# A nanobody against holo-[acyl-carrier-protein] synthase

The nanobody covers a surface of helices and adjoining loops, where phenylalanines lie among many positively charged side chains. This surface belongs to holo-[acyl-carrier-protein] synthase from Deltaproteobacteria bacterium ADurb.BinA179.

Target sequence: MIIGVGIDIVDAGRISALLNKHGERFQQRVFTREEILYCRRMRDPSLHFSARFAAKEAAAKALGTGFSKGIRFIDIEVSHTGGTPKILFHNRARRIADDLGVSTAHVSISHEHLMAVAIVILEKIP

Starting nanobody: EVQLVESGGGLVQAGGSLRLSCVASGITDPNGYYAWYRQPPGNERDWVATIKKSITNYADSVKGRFTVSRDNAKNTLYLQMNSLEPEDTATYYCWDITLDIWGQGTLVTVSS

Co-folded model of the target and the binder:
């Protein structure tokens, strides 16, 4: 049973500006260590940071909270283990997902030069 | 570097109103997430309200009484507090969620 859906589109120029202006602070406050390591391996790191930012926003929308109730960007992780992106919830976001009965979180990401888009679907499997 | 400064706190009688301001200096994200939190004496910080663009969310304890808003031209976040109750007594903090930057707080005391 689908219990939440979220979609978000992010301007890569906006994320690039945040990376340039705030550097390590922005990276370390928004992204997990594993996300930073993954993105920095890529030919265009800012595009991959933008993709993760979109996925975090989409996941927060799918939870029904956005970044309310103490959820931080770093509490929603895009994992790339196994070659496909997956959503991991941590801390307050994990507790809210558990309270909703989320058993599976699906994510799909697409990006081009100027934009990243992500969709997140939350399922409860009986 | 971004700094947040809250103002507008003070002593007010129950049933009264106050408007808090949070002025940001430096480069902010006009599409970012911003929040108000409060710390009652001897307690942890509690979430009050969140805003992104025109989308707002409120804690149940303040719904209908508090309104969060933002003026991007002035880099200022507002919290309009109406029908204040003694339980609203706290230090109020603004938070730039994206950059994880907190202000220093402004004290609100609601007397009966």
């Amino acid at each position: 049973m689908i219990i939440g859906v979220g979609i978000d589109i992010v301007d890569a120029g906006r994320i690039s500006a945040l990376l340039n202006k705030h550097g390590e602070r922005f990276q370390q406050r928004v992204f997990t260590r594993e996300e930073i390591l993954y993105c920095r391996r890529m030919r265009d790191p800012s595009l991959h940071f933008s993709a993760r930012f979109a996925a975090k926003e989409a996941a927060a929308k799918a939870l029904g909270t956005g970044f309310s109730k103490g959820i931080r960007f770093i509490d929603i992780e895009v994992s790339h283990t196994g070659g496909t992106p997956k959503i991991l919830f941590h801390n307050r976001a994990r507790r809210i997902a558990d309270d909703l009965g989320v058993s599976t979180a699906h994510v799909s990401i697409s990006h081009e030069h100027l934009m990243a888009v992500a969709i997140v679907i939350l399922e409860k499997i009986p | 570097e971004v700094q947040l400064v809250e103002s507008g706190g003070g002593l007010v009688q129950a049933g009264g109103s106050l408007r808090l301001s949070c002025v940001a200096s430096g480069i902010t994200d006009p599409n970012g997430y911003y929040a108000w939190y409060r710390q009652p004496p001897g307690n942890e910080r509690d979430w009050v309200a969140t805003i992104k663009k025109s989308i707002t969310n409120y804690a149940d304890s303040v719904k209908g009484r508090f309104t969060v808003s933002r003026d991007n031209a002035k880099n200022t976040l507002y919290l309009q507090m109406n029908s204040l109750e003694p339980e609203d007594t706290a230090t109020y903090y603004c938070w730039d969620i994206t950059l994880d930057i907190w202000g220093q707080g402004t004290l609100v005391t609601v007397s009966s």

All structures and outcomes here are computed predictions, not measurements. Numbering is sequential along each chain, not by an antibody scheme. Each step makes swaps in the running best nanobody, mostly in its binding loops, CDR1 to CDR3.

## CDR1 and CDR3 on the helices

Step 1 is D29F+I97V. Binder Asp29 forms a salt bridge with target Arg14 and touches Leu18, while binder Ile97 rests on target Phe73. The pair is predicted to be highly damaging. No reliable pose emerges; the lost charge pairing is a plausible cause, though neither swap is isolated.

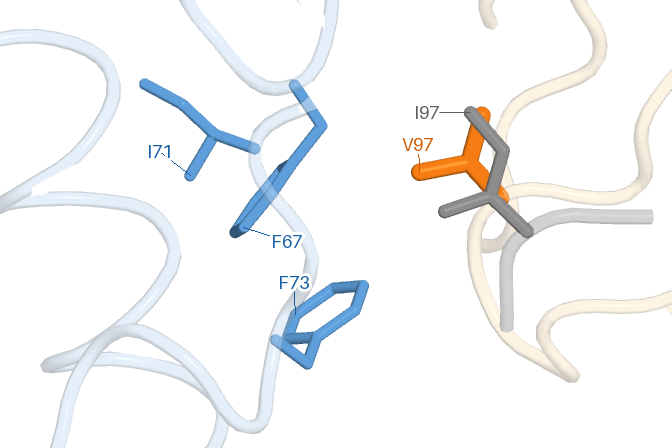
I97V near target Phe67, Ile71 and Phe73, with the old side chain gray, the new one orange and target residues blue. Each close-up shows one of several predicted models, with close polar atoms joined by dashes; the text follows the consensus of the predictions, so the two can differ.

Step 2, I27F+N31L+I101V, changes residues that contact target Lys21, Arg14 and Arg25, respectively. It scores below the running best. Its placement is too uncertain to show why.

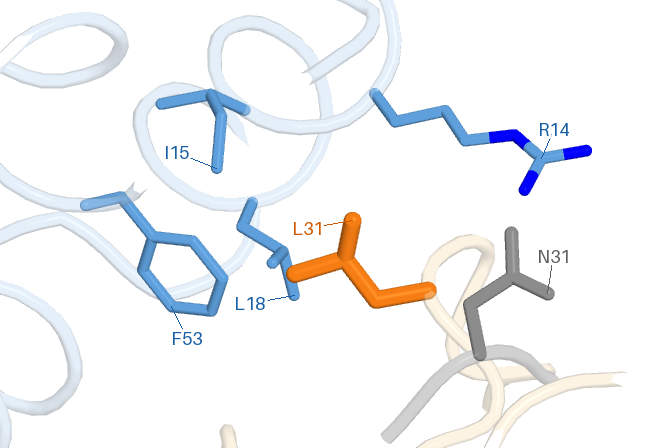
N31L beside target Arg14, Ile15, Leu18 and Phe53.

Step 3 is N31L+G32H+T50S. Binder Asn31 has a backbone hydrogen bond to target Arg14, which binder Gly32 only grazes, and binder Thr50 meets target Ser68. The variant comes out behind in the prediction and lacks a dependable pose. N31L, shared with step 2, is a possible but unproven cause.

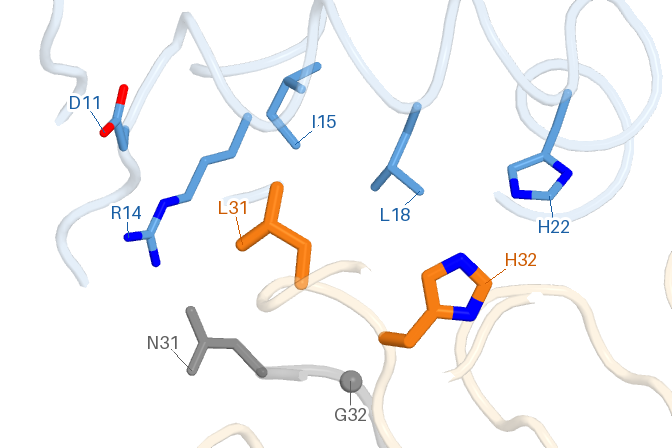
N31L+G32H near target Asp11, Arg14 and Leu18.

Step 4 is Y33R+L99F. Binder Tyr33 lies against target Phe67 and Phe73; binder Leu99 touches target His22 and has a backbone hydrogen bond to Arg25. The swaps are predicted to be tolerated, with little change, and the starting design remains the running best. The new arginine pairs with target Glu57, and the phenylalanine spreads across target Leu18, His22 and Phe26. Lost contacts, including those with target Phe53 and Lys69, may offset these gains.

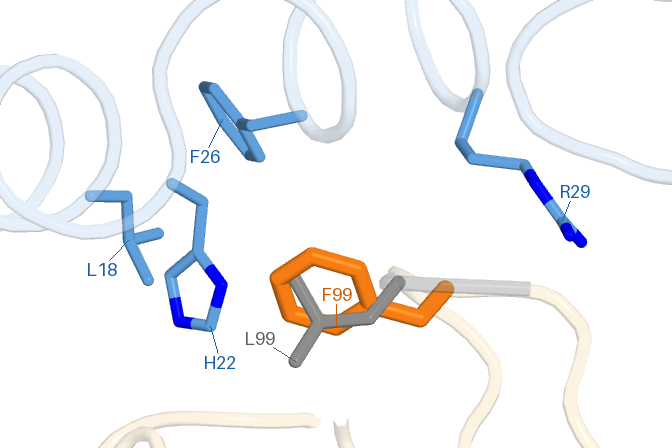
L99F among target Leu18, His22, Phe26 and Arg29.

## The target's Thr65 loop and Phe53 patch

Step 5 is N57Q+I101F. Binder Asn57, in CDR2, scarcely reaches target Thr65 and Ser68, and binder Ile101 leans on target Arg25. The pair is expected to enhance affinity and is carried forward. The longer glutamine hydrogen-bonds to the Thr65 backbone and contacts Ser68, while the phenylalanine stays on Arg25. The added reach probably helps, although either swap could contribute.

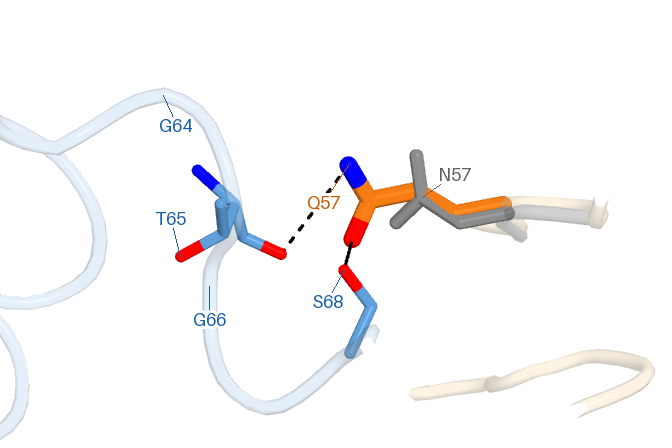
N57Q alongside target Gly64, Thr65, Gly66 and Ser68.

Step 6, T98N+F101L, replaces CDR3 residues that sit on target Phe53 and Arg25, respectively. It scores far below the running best. The model cannot place it confidently, but a more polar asparagine may suit the aromatic patch poorly, and leucine lacks a flat ring to lay against arginine.

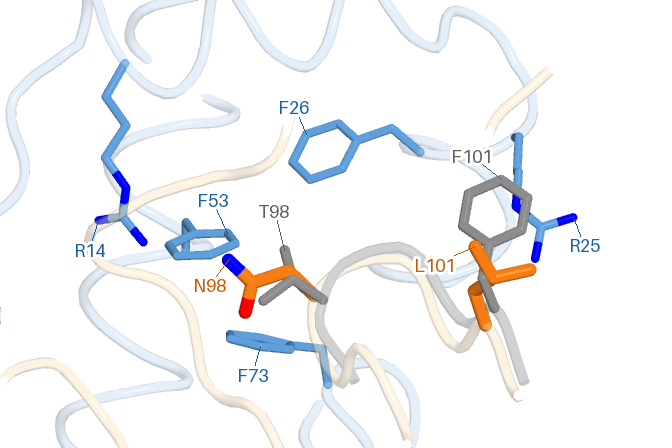
T98N+F101L near target Arg25, Phe26, Phe53 and Phe73.

Step 7 is Y33F+Q57L+F101I. On the target, the tyrosine touches Phe67 and Phe73, the glutamine bonds to Thr65, and the phenylalanine covers Arg25. The combination is expected to reduce affinity sharply. No trustworthy pose results, but leucine cannot make the glutamine's side-chain hydrogen bond, and removing both step 5 swaps may matter.

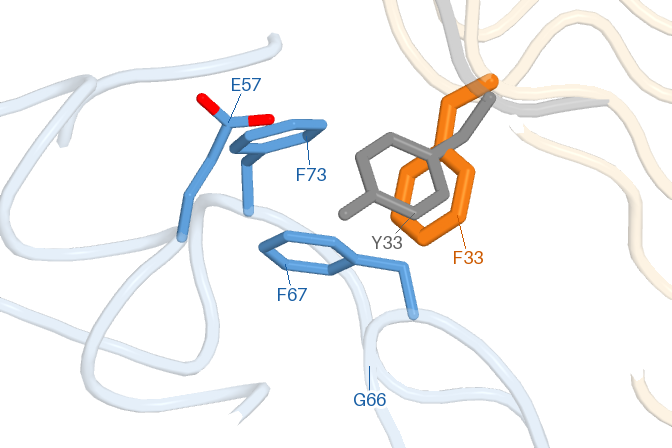
Y33F laid onto the earlier design's pose, with target Glu57, Gly66, Phe67 and Phe73.

Step 8, N31H+T98L, alters residues touching target Arg14 and Phe53, respectively. It falls far behind in the prediction. Histidine keeps the Arg14 contacts and leucine adds target Phe73, but the pose shifts. Despite new hydrogen bonds elsewhere, binder framework residues Tyr37 and Trp47 lose their hold on target Gly70 and Lys69. Extra bulk at binder position 98 may displace the nanobody.

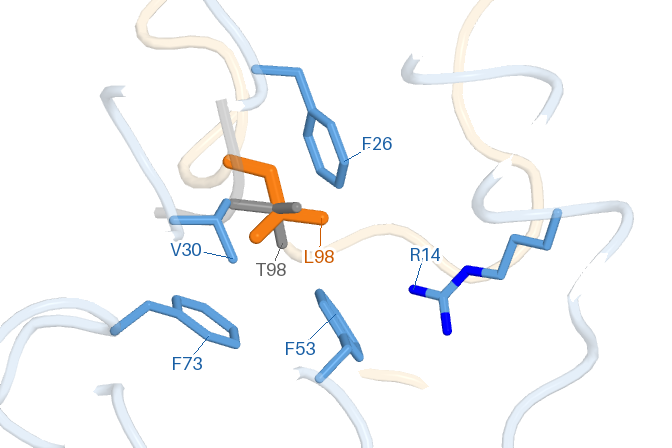
T98L among target Phe26, Val30, Phe53 and Phe73.

Step 9, D29R+T98K, replaces the aspartate paired with target Arg14 and the threonine on target Phe53. It is predicted to be severely damaging. The binding geometry is unresolved, but two added positive charges near Arg14 would plausibly be repelled.

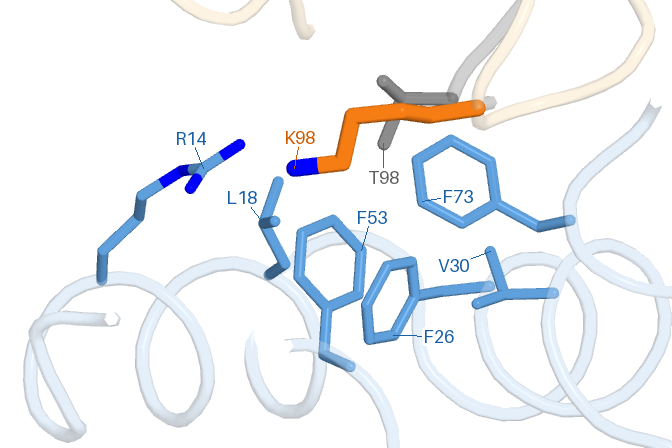
T98K laid onto the earlier design's pose, with target Arg14, Phe26, Phe53 and Phe73.

Step 10, D29W+Q57L, exchanges the same aspartate and the glutamine bonded to target Thr65. The variant scores far below the running best. Tryptophan touches target Arg14 and Leu18 without a salt bridge, and leucine only skims the Thr65 loop. Binder Lys52 gains a salt bridge to target Asp8, but neighbouring CDR1 contacts disappear. Hydrophobic side chains seem poor substitutes for these polar anchors.

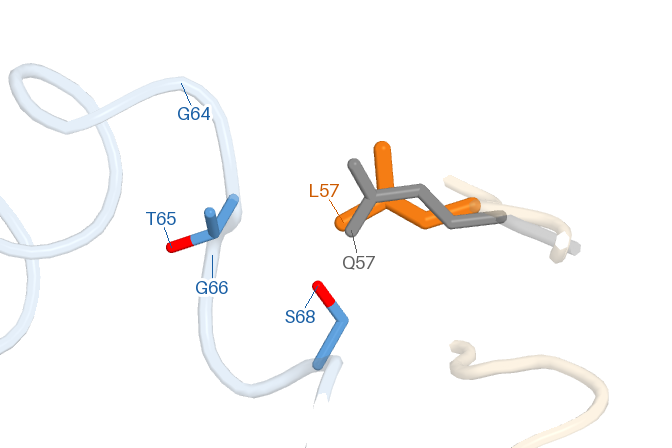
Q57L alongside target Gly64, Thr65, Gly66 and Ser68.

## Around target His22 and Glu57

Step 11 is I27W+N31Q. Binder Ile27 touches target Lys21 and has a backbone hydrogen bond to His22, while binder Asn31 meets target Arg14. The pair is predicted to be advantageous and becomes the running best. Tryptophan spans target Ala17, Leu18, Lys21 and His22, glutamine preserves the Arg14 contacts, and binder Thr50 now hydrogen-bonds to target Ser68. Broader coverage of the helix is a likely contributor.

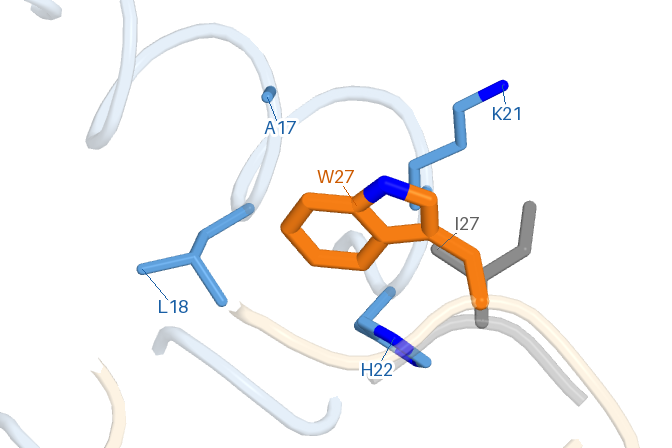
I27W against target Ala17, Leu18, Lys21 and His22.

Step 12, W27T+Q31Y+T98M, changes that tryptophan, the glutamine on target Arg14, and the threonine now contacting target Phe26, Phe53 and Phe73. It comes out behind in the prediction. The new threonine hardly reaches the helix, tyrosine retains Arg14, and methionine lacks the Phe26 contact. Reduced packing may explain the decline.

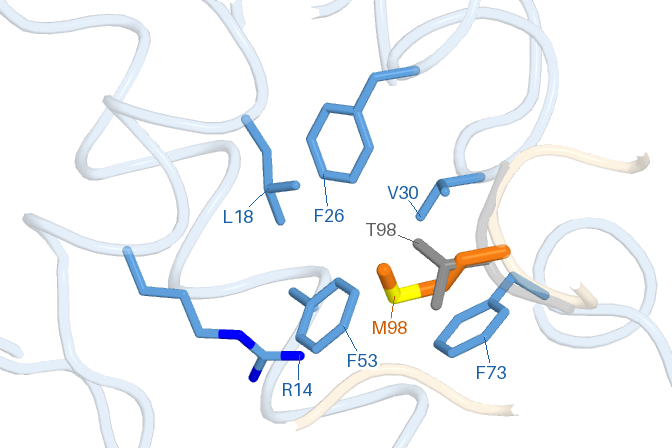
T98M among target Phe26, Val30, Phe53 and Phe73.

Step 13 is D29N+L99F. Binder Asp29 still pairs with target Arg14, and binder Leu99 rests on target His22 and Phe26. A large drop in affinity is predicted, with no credible pose. Because L99F is tolerated in step 4, albeit in another background, suspicion falls on the lost negative charge.

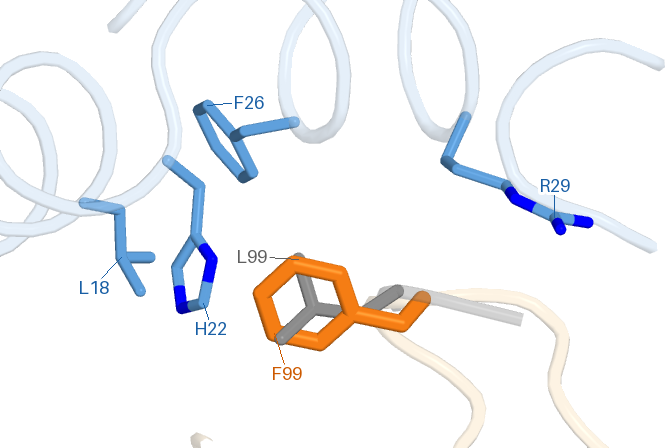
L99F near target Leu18, His22, Phe26 and Arg29.

Step 14 is Y33F+D100Y. Binder Tyr33 now hydrogen-bonds to target Glu57 besides touching Phe67 and Phe73, and binder Asp100 forms a salt bridge with target Arg29. The pair scores far below the running best. Both new rings keep the local packing, but those two polar links vanish, as do contacts with target Phe53 and Arg72. Losing another acid against this basic surface may be the larger cost.

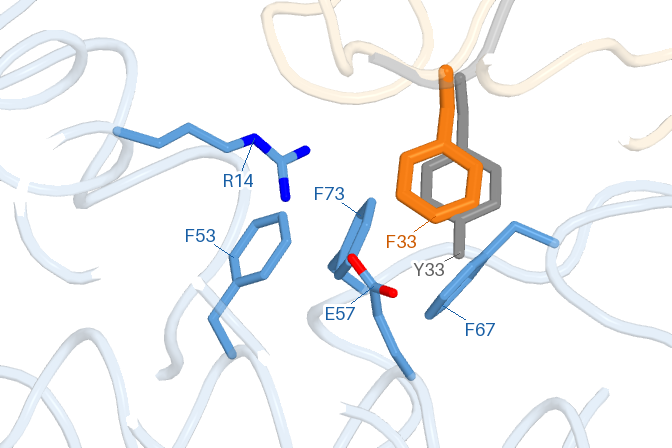
Y33F beside target Phe53, Glu57, Phe67 and Phe73.

Step 15 is W27H+Y33G+Q57H. On the target, the tryptophan covers the His22 helix, the tyrosine contacts Glu57, Phe67 and Phe73, and the glutamine bonds to Thr65 and Ser68. The variant comes out ahead in the prediction, and all three swaps are kept. Binder His27 holds target Lys21 and His22, binder His57 lies on target Thr65 and Ser68, and the glycine makes no steady contact. Several hydrogen bonds are lost, but binder Lys52 no longer sits close to the like-charged target Arg14. That relief may help, though the contacts do not clearly explain the gain.

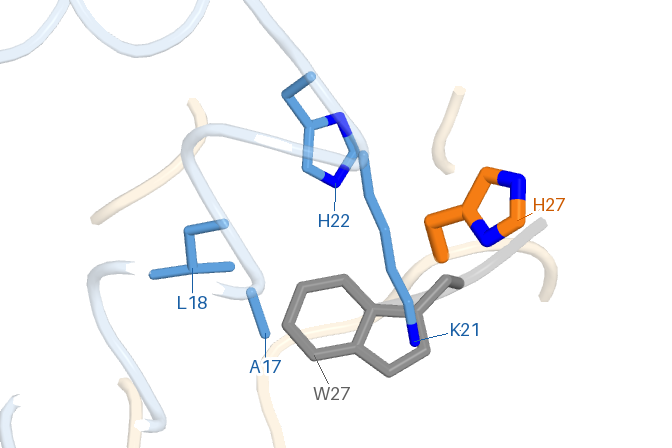
W27H against target Ala17, Leu18, Lys21 and His22.

Step 16 is K52V+L99K. Binder Lys52 forms a salt bridge with target Glu57, and binder Leu99 contacts target His22, Arg25 and Phe26. The swaps are expected to reduce affinity greatly. The pose is uncertain, but removing a charge pair and putting lysine near target arginines could both be costly.

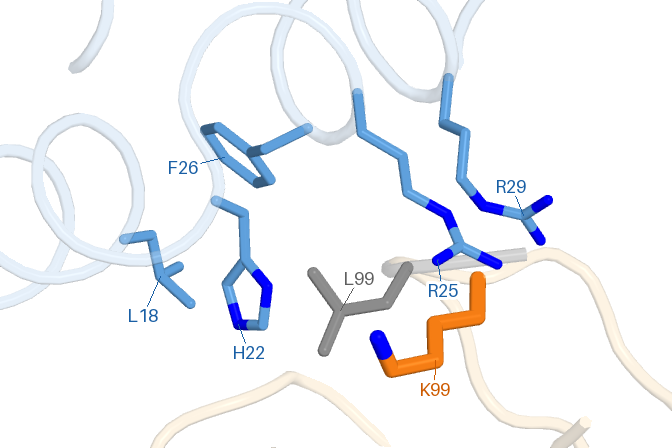
L99K near target His22, Arg25, Phe26 and Arg29.

## The whole interface

The best design is that of step 15, which scores far above the start and carries I27H+N31Q+Y33G+N57H+I101F.

Final nanobody: EVQLVESGGGLVQAGGSLRLSCVASGHTDPQGGYAWYRQPPGNERDWVATIKKSITHYADSVKGRFTVSRDNAKNTLYLQMNSLEPEDTATYYCWDITLDFWGQGTLVTVSS

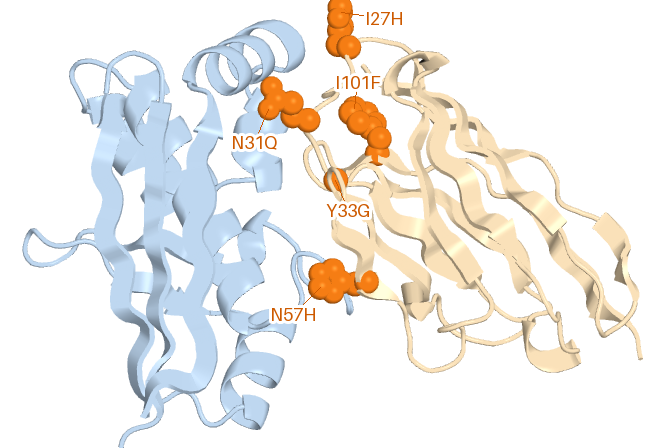
The final complex, with the target pale blue, the binder pale orange and side chains that differ from the start as orange spheres.

Because swaps always come in groups, preferences at single positions are inferences. The predictions favor keeping three salt bridges, from binder Asp29, Asp100 and Lys52 to target Arg14, Arg29 and Glu57, respectively. They also favor binder Ile97, a compact Thr98 and a hydrophobic residue at 99 over the target's phenylalanines, with binder Tyr37, Trp47 and Trp95 seated along the target loop from Ser68 to Arg72.

Elsewhere in the binder, the favored designs carry histidine or tryptophan at 27, glutamine at 31, glutamine or histidine at 57, and phenylalanine at 101, while position 33 appears not to need a ring. The predictions argue against neutralizing any of the salt bridges, enlarging Thr98, placing leucine at 31 or 57, or adding positive charge at 29, 98 or 99.